# Side-chain edits in a nanobody against a family I36 peptidase inhibitor

The target was a peptidase inhibitor of family I36 from the Terrabacteria group.

Target sequence: MNGILKKAVVGASMLAGIGIGLAAPAGASFSECDASRVCMWGNNDYNWLIGERASGGGLVNLTGDGNNQMDSWGNRTTRNAAGYGSTGGGGDCQTFQAGERDDNVASWNSDEVTSWKTNGGC

Starting nanobody, numbered sequentially along the chain: QVQLQESGGGLVQAGGSLRLSCKASGITISDVSTTWYRQAPGKERELVALIEIDGYANTVDSVKGRFTISRDNVQNTVYLEMNNLKPEDTAVYYCNAYDYATKARYWGQGTQVTVSS

In silico complex, binder last:
């Protein structure tokens, strides 16, 4: 978070119950991934949430605009998860390690996820 | 240069407690996520507990309520407090750290925990 607070954010608010503090913008924050979930975003730095699932789920295909877009992920569960380059668990596999995150996947894994599961890694 | 050193293992009676430590050198523990794994003879290594880089901690269901993971940034150490130990907890316990800035992963050498009935 840093942004300085950015500018001040000015709005640097007071503390009188404003927990309204400086919430990160939607689509731009790891905090979009709830505890005990696995999440994928279509841009680096946790921008544009394209998937969020509980642990233990079997393989599903991404459909729609998020398909083949993943550039960042987070795994807030205690089981590994995996993303695959083709439908139905085909193609190259990348493990989303339990308790870890990646704000900018390597270029060979960027935009490569077409199906994914939350019940185990590769 | 980067090293993780586990300690605190040993022999304990069922129902007893141990506190494992994973002391890091060459990296700053608050810049990494840390995971404890264990491996019993003849079994695959399994995750036990983890603490994310932002400090969020979690444990697998089989040890929930008995094991607690925590991090001390001043001592550069992650702990695994193990209470109400059972013979099935017998294993070599390893810590693992992942440094997001360098994308490097590090393992300790492990510490033996043996729980007698």
């Amino acid at each position: 978070m840093n942004g300085i607070l950015k500018k001040a954010v000015v709005g640097a608010s007071m503390l009188a119950g404003i927990g309204i503090g400086l919430a990160a913008p939607a689509g731009a924050s790891f905090s979009e991934c709830d505890a005990s979930r696995v999440c994928m975003w279509g841009n680096n730095d946790y921008n544009w949430l394209i998937g969020e699932r509980a642990s233990g789920g079997g393989l599903v295909n991404l459909t729609g605009d998020g398909n083949n877009q993943m550039d960042s992920w987070g795994n807030r569960t205690t089981r590994n998860a995996a993303g695959y380059g083709s439908t139905g668990g085909g193609g190259d596999c990348q493990t989303f390690q339990a308790g870890e995150r990646d704000d900018n996947v390597a270029s060979w894994n960027s935009d490569e996820v077409t199906s994914w599961k939350t019940n185990g890694g590769c | 240069q980067v090293q993780l050193q586990e300690s605190g293992g040993g022999l304990v009676q069922a129902g007893g407690s141990l506190r494992l430590s994973c002391k890091a050198s060459g990296i700053t523990i608050s810049d990494v996520s840390t995971t404890w794994y264990r491996q019993a003879p003849g079994k695959e290594r399994e995750l036990v507990a983890l603490i994310e880089i932002d400090g969020y901690a979690n444990t697998v269901d089989s040890v929930k309520g008995r094991f607690t993971i925590s991090r001390d940034n001043v001592q550069n150490t992650v702990y695994l407090e193990m209470n109400n130990l059972k013979p099935e907890d017998t294993a070599v316990y390893y810590c693992n750290a992942y440094d997001y800035a360098t994308k490097a992963r590090y393992w300790g050498q492990g510490t033996q925990v043996t729980v007698s009935s």

All structures and binding outcomes described here were computed from models of the complex, and none was measured.

## 1. S33→H, K103→N and R105→Y

The nanobody edits S33→H, K103→N and R105→Y were predicted to weaken binding greatly relative to the starting design. K103 and R105, in CDR3, had formed salt bridges with target D102 and E100, respectively. Losing both charges may have been costly, as may enlarging CDR1 residue 33 beside target G99, but no reliable pose emerged.

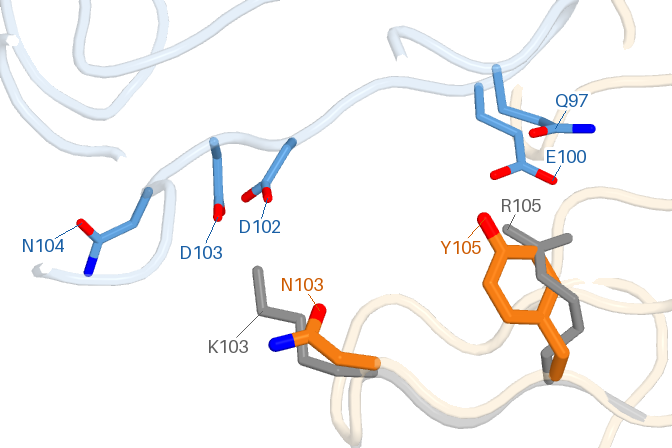
K103→N and R105→Y overlaid on the earlier pose, with old side chains gray, new ones orange and target residues, including E100 and D102, blue. In every panel, a dashed line is a polar contact in that particular model; the text goes by what most predictions agree on, which may be fewer bonds.

## 2. S33→T and Y100→F

The variant carrying S33→T and Y100→F scored below the starting design. T33 hydrogen-bonded to the backbone of target G99, while F100, lacking a hydroxyl, lost its bond to the backbone of target R101 and its packing against target E100. Other contacts also rearranged, leaving the cause unclear.

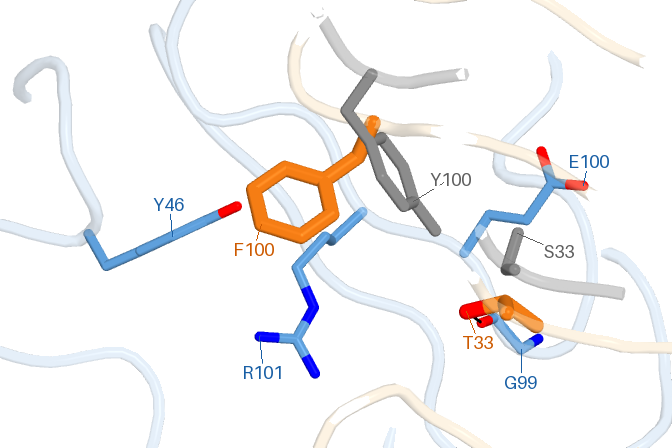
S33→T and Y100→F beside target G99, E100 and R101.

## 3. S33→H and Y98→R

Together, S33→H and Y98→R were expected to reduce affinity sharply. The Y98 ring in CDR3 had rested against target E100. Arginine could in principle pair with that acid, but the complex could not be modeled with confidence.

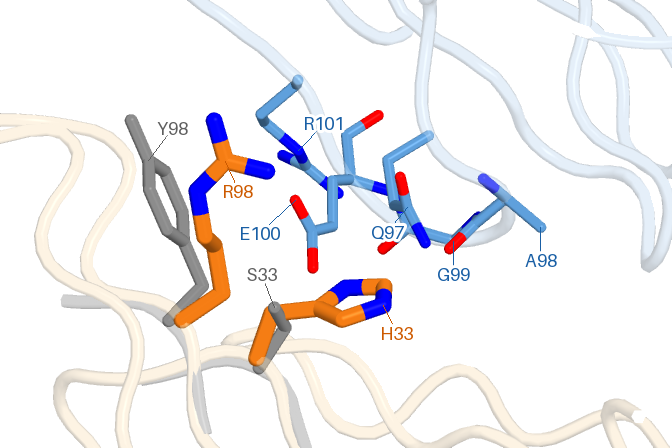
S33→H and Y98→R overlaid on the earlier pose near target G99 and E100.

## 4. Y98→F and Y100→F

The edits Y98→F and Y100→F were predicted to strengthen binding, and this variant became the running best. F98 stayed against target E100, F100 lay along target R101, D102 and D103, and binder K103 gained a hydrogen bond to the backbone of target N104. Ring packing thus seemed to matter more than the hydroxyls, although neither edit was tested alone.

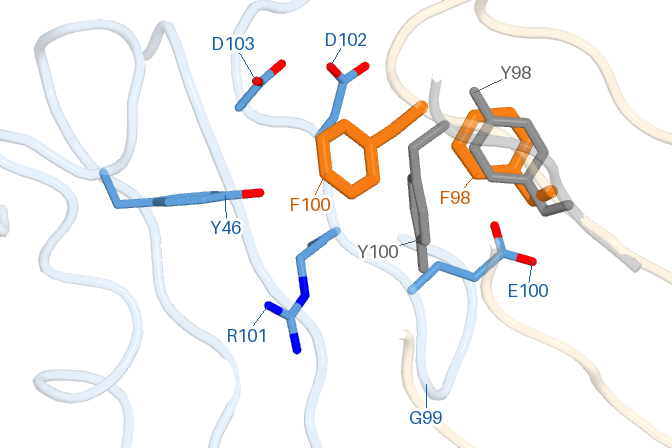
Y98→F and Y100→F against target E100, R101, D102 and D103.

## 5. S33→N and E52→L

Combining S33→N with E52→L was predicted to be very harmful. In the running best, S33 bonded to the backbone of target G99, and E52 in CDR2 formed salt bridges with target R76 and R101. Leucine cannot form such bridges, but without a dependable pose the loss could not be assigned to either edit.

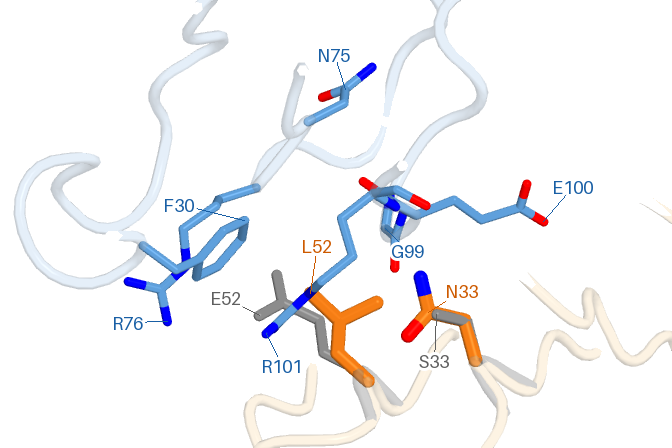
S33→N and E52→L overlaid on the earlier pose near target R76, G99 and R101.

## 6. S33→N and R105→H

With S33→N and R105→H, the nanobody scored far below the running best. Its placement on the target was uncertain. Histidine is shorter than arginine and mostly neutral, so it probably could not maintain the salt bridge to target E100.

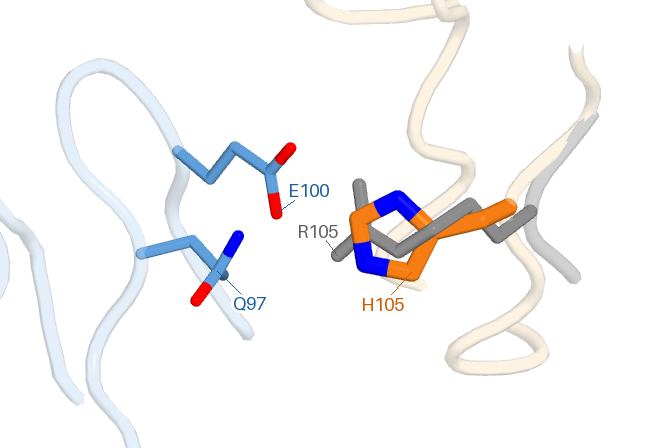
R105→H overlaid on the earlier pose near target Q97 and E100.

## 7. S33→F, I53→D and N58→D

The combination of S33→F, I53→D and N58→D was predicted to weaken binding severely. In CDR2, I53 had touched target R101 and N58 had touched target T78. No trustworthy pose was obtained, though a phenyl ring may have been too bulky where serine had met the backbone of target G99.

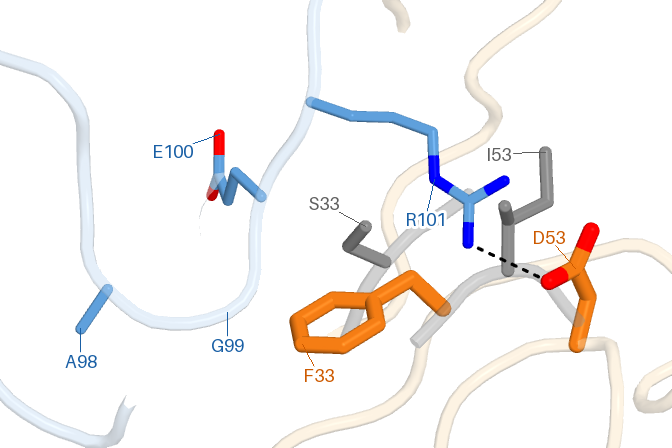
S33→F and I53→D with target G99 and R101.

## 8. S33→T, I53→T and F98→Y

Introducing S33→T, I53→T and F98→Y was expected to reduce affinity substantially. T33 kept the bond to target G99 and Y98 added one to the backbone of target R101. However, that arginine lost both its packing with binder residue 53 and its salt bridge with binder D54, which perhaps outweighed the gain.

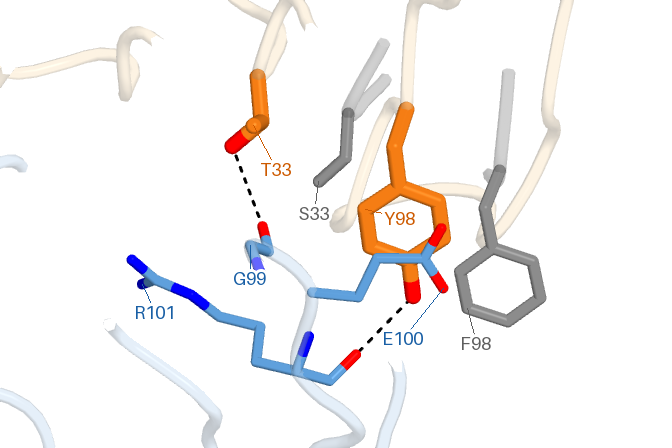
S33→T and F98→Y beside target G99, E100 and R101.

## 9. S33→N and A104→T

The pair S33→N and A104→T was predicted to be harmful. N33 preserved the backbone bond to target G99, and binder residue 104 made no lasting contact in either form. Elsewhere, gains at target S36, T78 and Q97 accompanied losses at A98, G99 and R101, so the contacts gave no clear explanation.

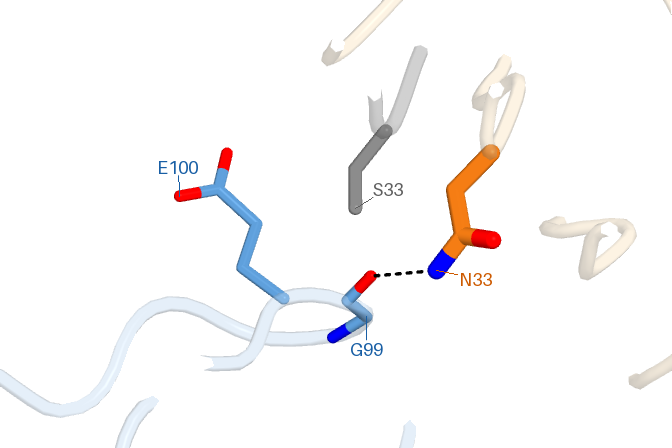
S33→N beside target G99 and E100.

## 10. E52→L, I53→D and N58→D

The CDR2 edits E52→L, I53→D and N58→D were expected to enhance affinity, and all were carried forward. L52 gave up two salt bridges but packed against target R76 and G99. D53 paired with target R101 as binder D54 released it, and D58 remained against target T78.

Binder Y37, L47 and Y56 also gained contacts with target Q97, T78 and S36, respectively. Leucine plausibly suited the aliphatic stem of the target's R76 while a neighboring acid answered the charge on R101, although the contributions were not separated.

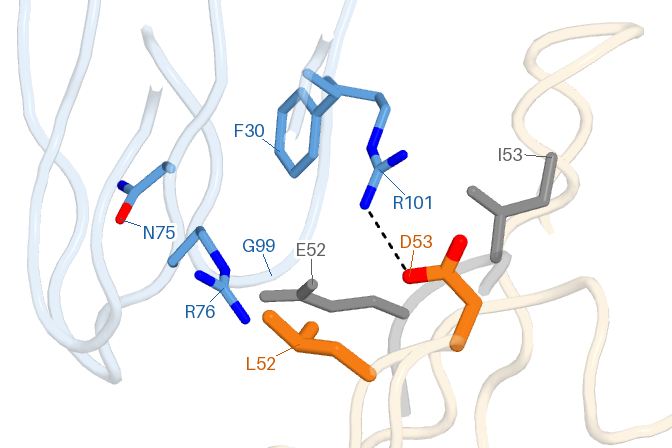
E52→L and I53→D with target R76, G99 and R101.

## 11. S33→P, Y56→F and D58→T

A variant bearing S33→P, Y56→F and D58→T scored below the new running best. Proline, which cannot donate a hydrogen bond, lost the bond to target G99. F56 still touched target A35 but had no hydroxyl for target S36, and T58 only grazed target T78. Any of these losses could have contributed.

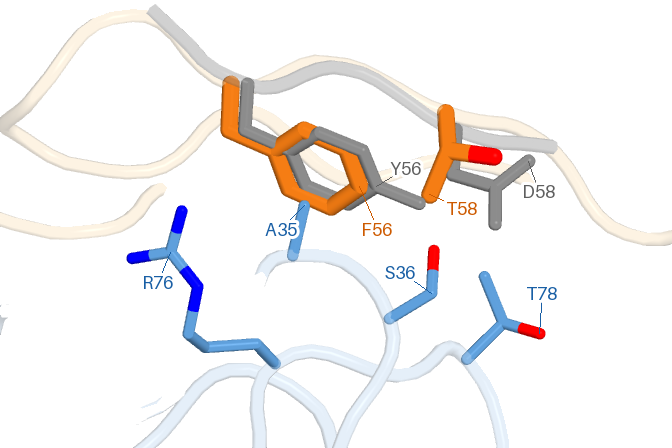
Y56→F and D58→T near target A35, S36 and T78.

## 12. S33→H, F100→Y and R105→N

The edits S33→H, F100→Y and R105→N were predicted to be highly damaging to binding. The replaced residues had engaged target G99, R101 and E100, respectively. Modeling settled on no credible pose, so crowding at binder position 33 and loss of the R105 salt bridge remained only possible causes.

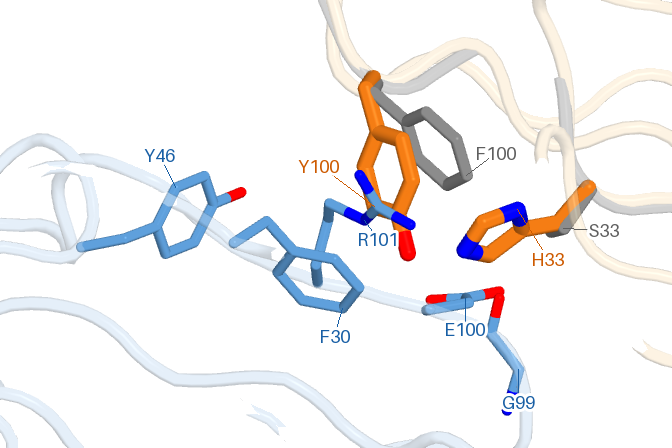
S33→H and F100→Y overlaid on the earlier pose near target G99, E100 and R101.

## 13. L52→E and F98→Y

Two reversions, L52→E and F98→Y, were predicted to weaken binding. E52 regained a salt bridge with target R76 and Y98 bonded to the backbone of target R101, while binder R105 lost packing against target E100. The added polar contacts may not have repaid the cost of stripping water from these groups.

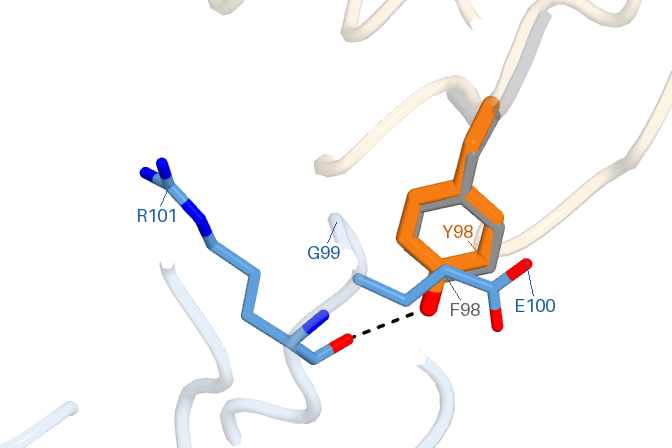
F98→Y beside target E100 and R101.

## 14. L50→T, D53→W and D54→E

Applied together, L50→T, D53→W and D54→E were expected to reduce affinity. T50 bonded to the backbone of target T78, E54 retained a salt bridge with target R76, and W53 exchanged the bridge to target R101 for packing against target F30 and G99. The pose shifted, possibly to accommodate tryptophan, and binder Y56 left target A35 and S36.

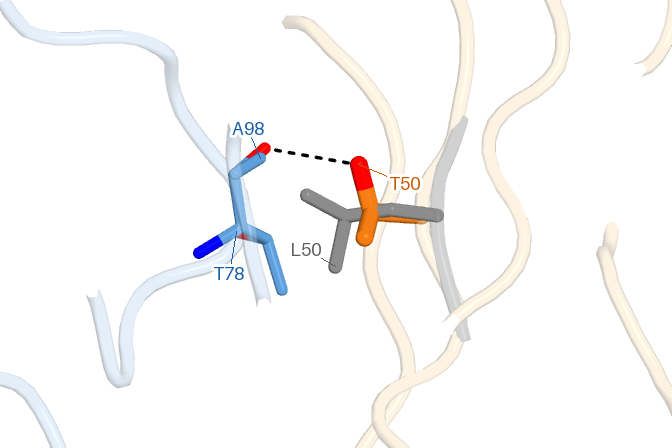
L50→T near target T78 and A98, with the old binder overlaid on the new pose.

## 15. L52→V, D54→N and F100→Y

The variant with L52→V, D54→N and F100→Y scored far below the running best. L52 and D54 had both engaged target R76, so shortening one and neutralizing the other may have loosened their hold. The predicted pose was too uncertain to confirm this or to show the effect of tyrosine.

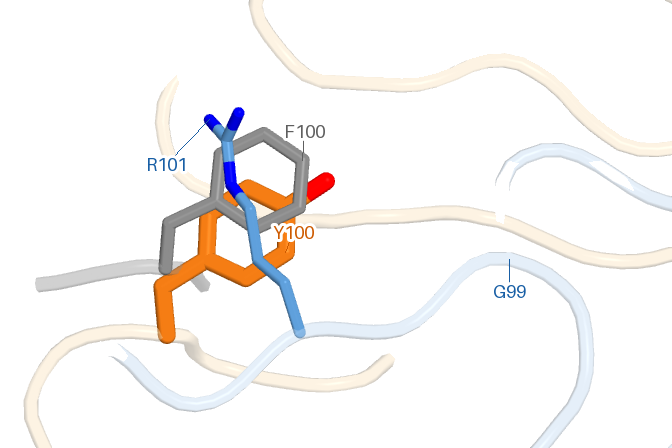
F100→Y with target G99 and R101.

## 16. D58→N and F100→W

Pairing D58→N with F100→W was predicted to be harmful. The edited positions kept their respective contacts with target T78 and R101, but binder F98 lost its packing against that arginine. The larger indole may have disturbed its neighbor, although the charge removed at position 58 could also have mattered.

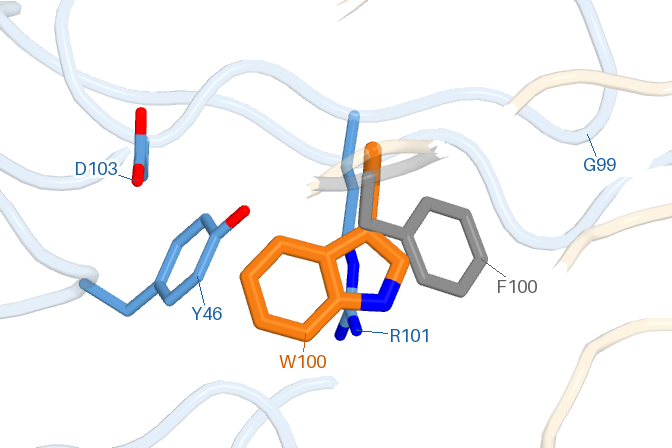
F100→W near target Y46, R101 and D103.

## 17. I29→F and S33→N

In CDR1, I29→F and S33→N were predicted to be helpful, and both entered the running best. Residue 29 made no persistent target contact before or after, and N33 kept the backbone bond to target G99. Binder L52 lost contact with that glycine, and D53 lost its bridge to target R101. The contacts therefore did not explain the gain; an effect of F29 on loop shape was one possibility.

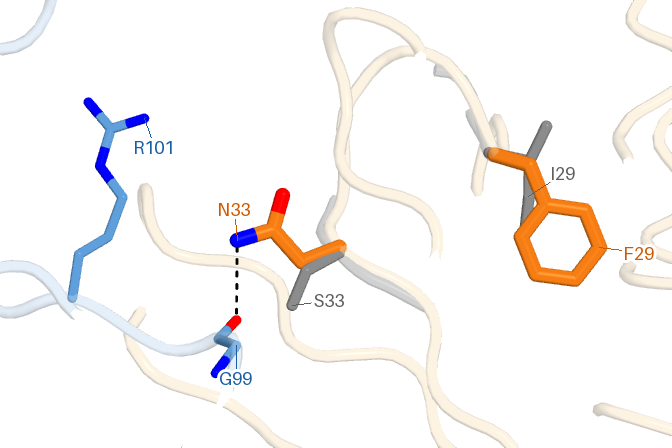
I29→F and S33→N with target G99 and R101.

## 18. N33→R and F98→G

The edits N33→R and F98→G were expected to reduce affinity greatly. R33 traded the backbone bond to target G99 for a salt bridge with target E100. Glycine removed the ring that had covered target E100 and R101, and binder K103 lost its bond to target N104. The new charge pair apparently could not offset these losses.

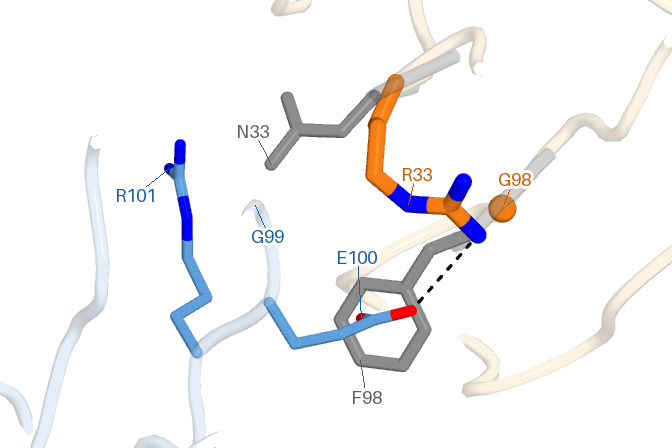
N33→R and F98→G beside target G99, E100 and R101.

## The resulting design and the preferences of the target

Variant 17 was the best overall and was predicted to bind far more strongly than the starting nanobody. It carried I29→F, S33→N, E52→L, I53→D, N58→D, Y98→F and Y100→F, and its interface was modeled with confidence.

Final sequence: QVQLQESGGGLVQAGGSLRLSCKASGITFSDVNTTWYRQAPGKERELVALILDDGYADTVDSVKGRFTISRDNVQNTVYLEMNNLKPEDTAVYYCNAFDFATKARYWGQGTQVTVSS

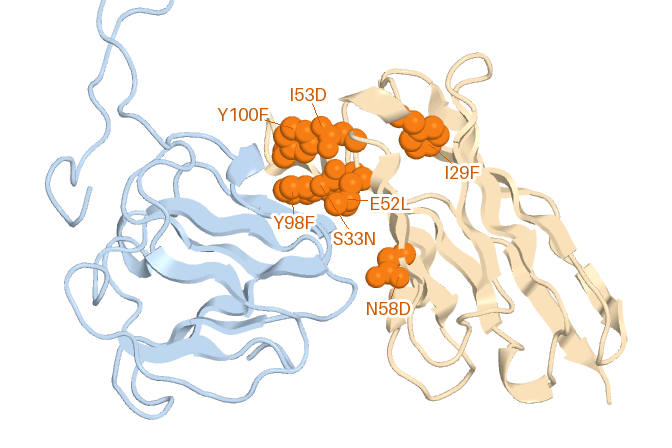
The final complex, with the target pale blue, the binder pale orange and side chains that differ from the start shown as orange spheres.

Because edits always came in groups, preferences at single positions remained inferences. In CDR3, the predictions favored phenylalanines at 98 and 100, which together covered target E100 and R101. They also favored positive side chains at 103 and 105, with K103 meeting target D102 and D103, and R105 meeting target E100.

In CDR2, the favored arrangement placed nonpolar L52 and acidic D54 against target R76, with Y56 bonding to target S36. Binder L47, L50 and D58 packed around target T78, and framework Y37 bonded to target Q97. Aspartate at 53 was retained, although its salt bridge did not persist. Position 33 appeared to need a small polar residue for the backbone of target G99, with asparagine part of an improvement only alongside F29 and the revised CDR2.

The predictions disfavored variants that put bulky residues or proline at 33, removed the CDR3 positive charges or the ring at 98, or replaced either CDR3 phenylalanine once both were in place. An extra hydrogen bond or salt bridge was not, by itself, a dependable sign of stronger predicted binding.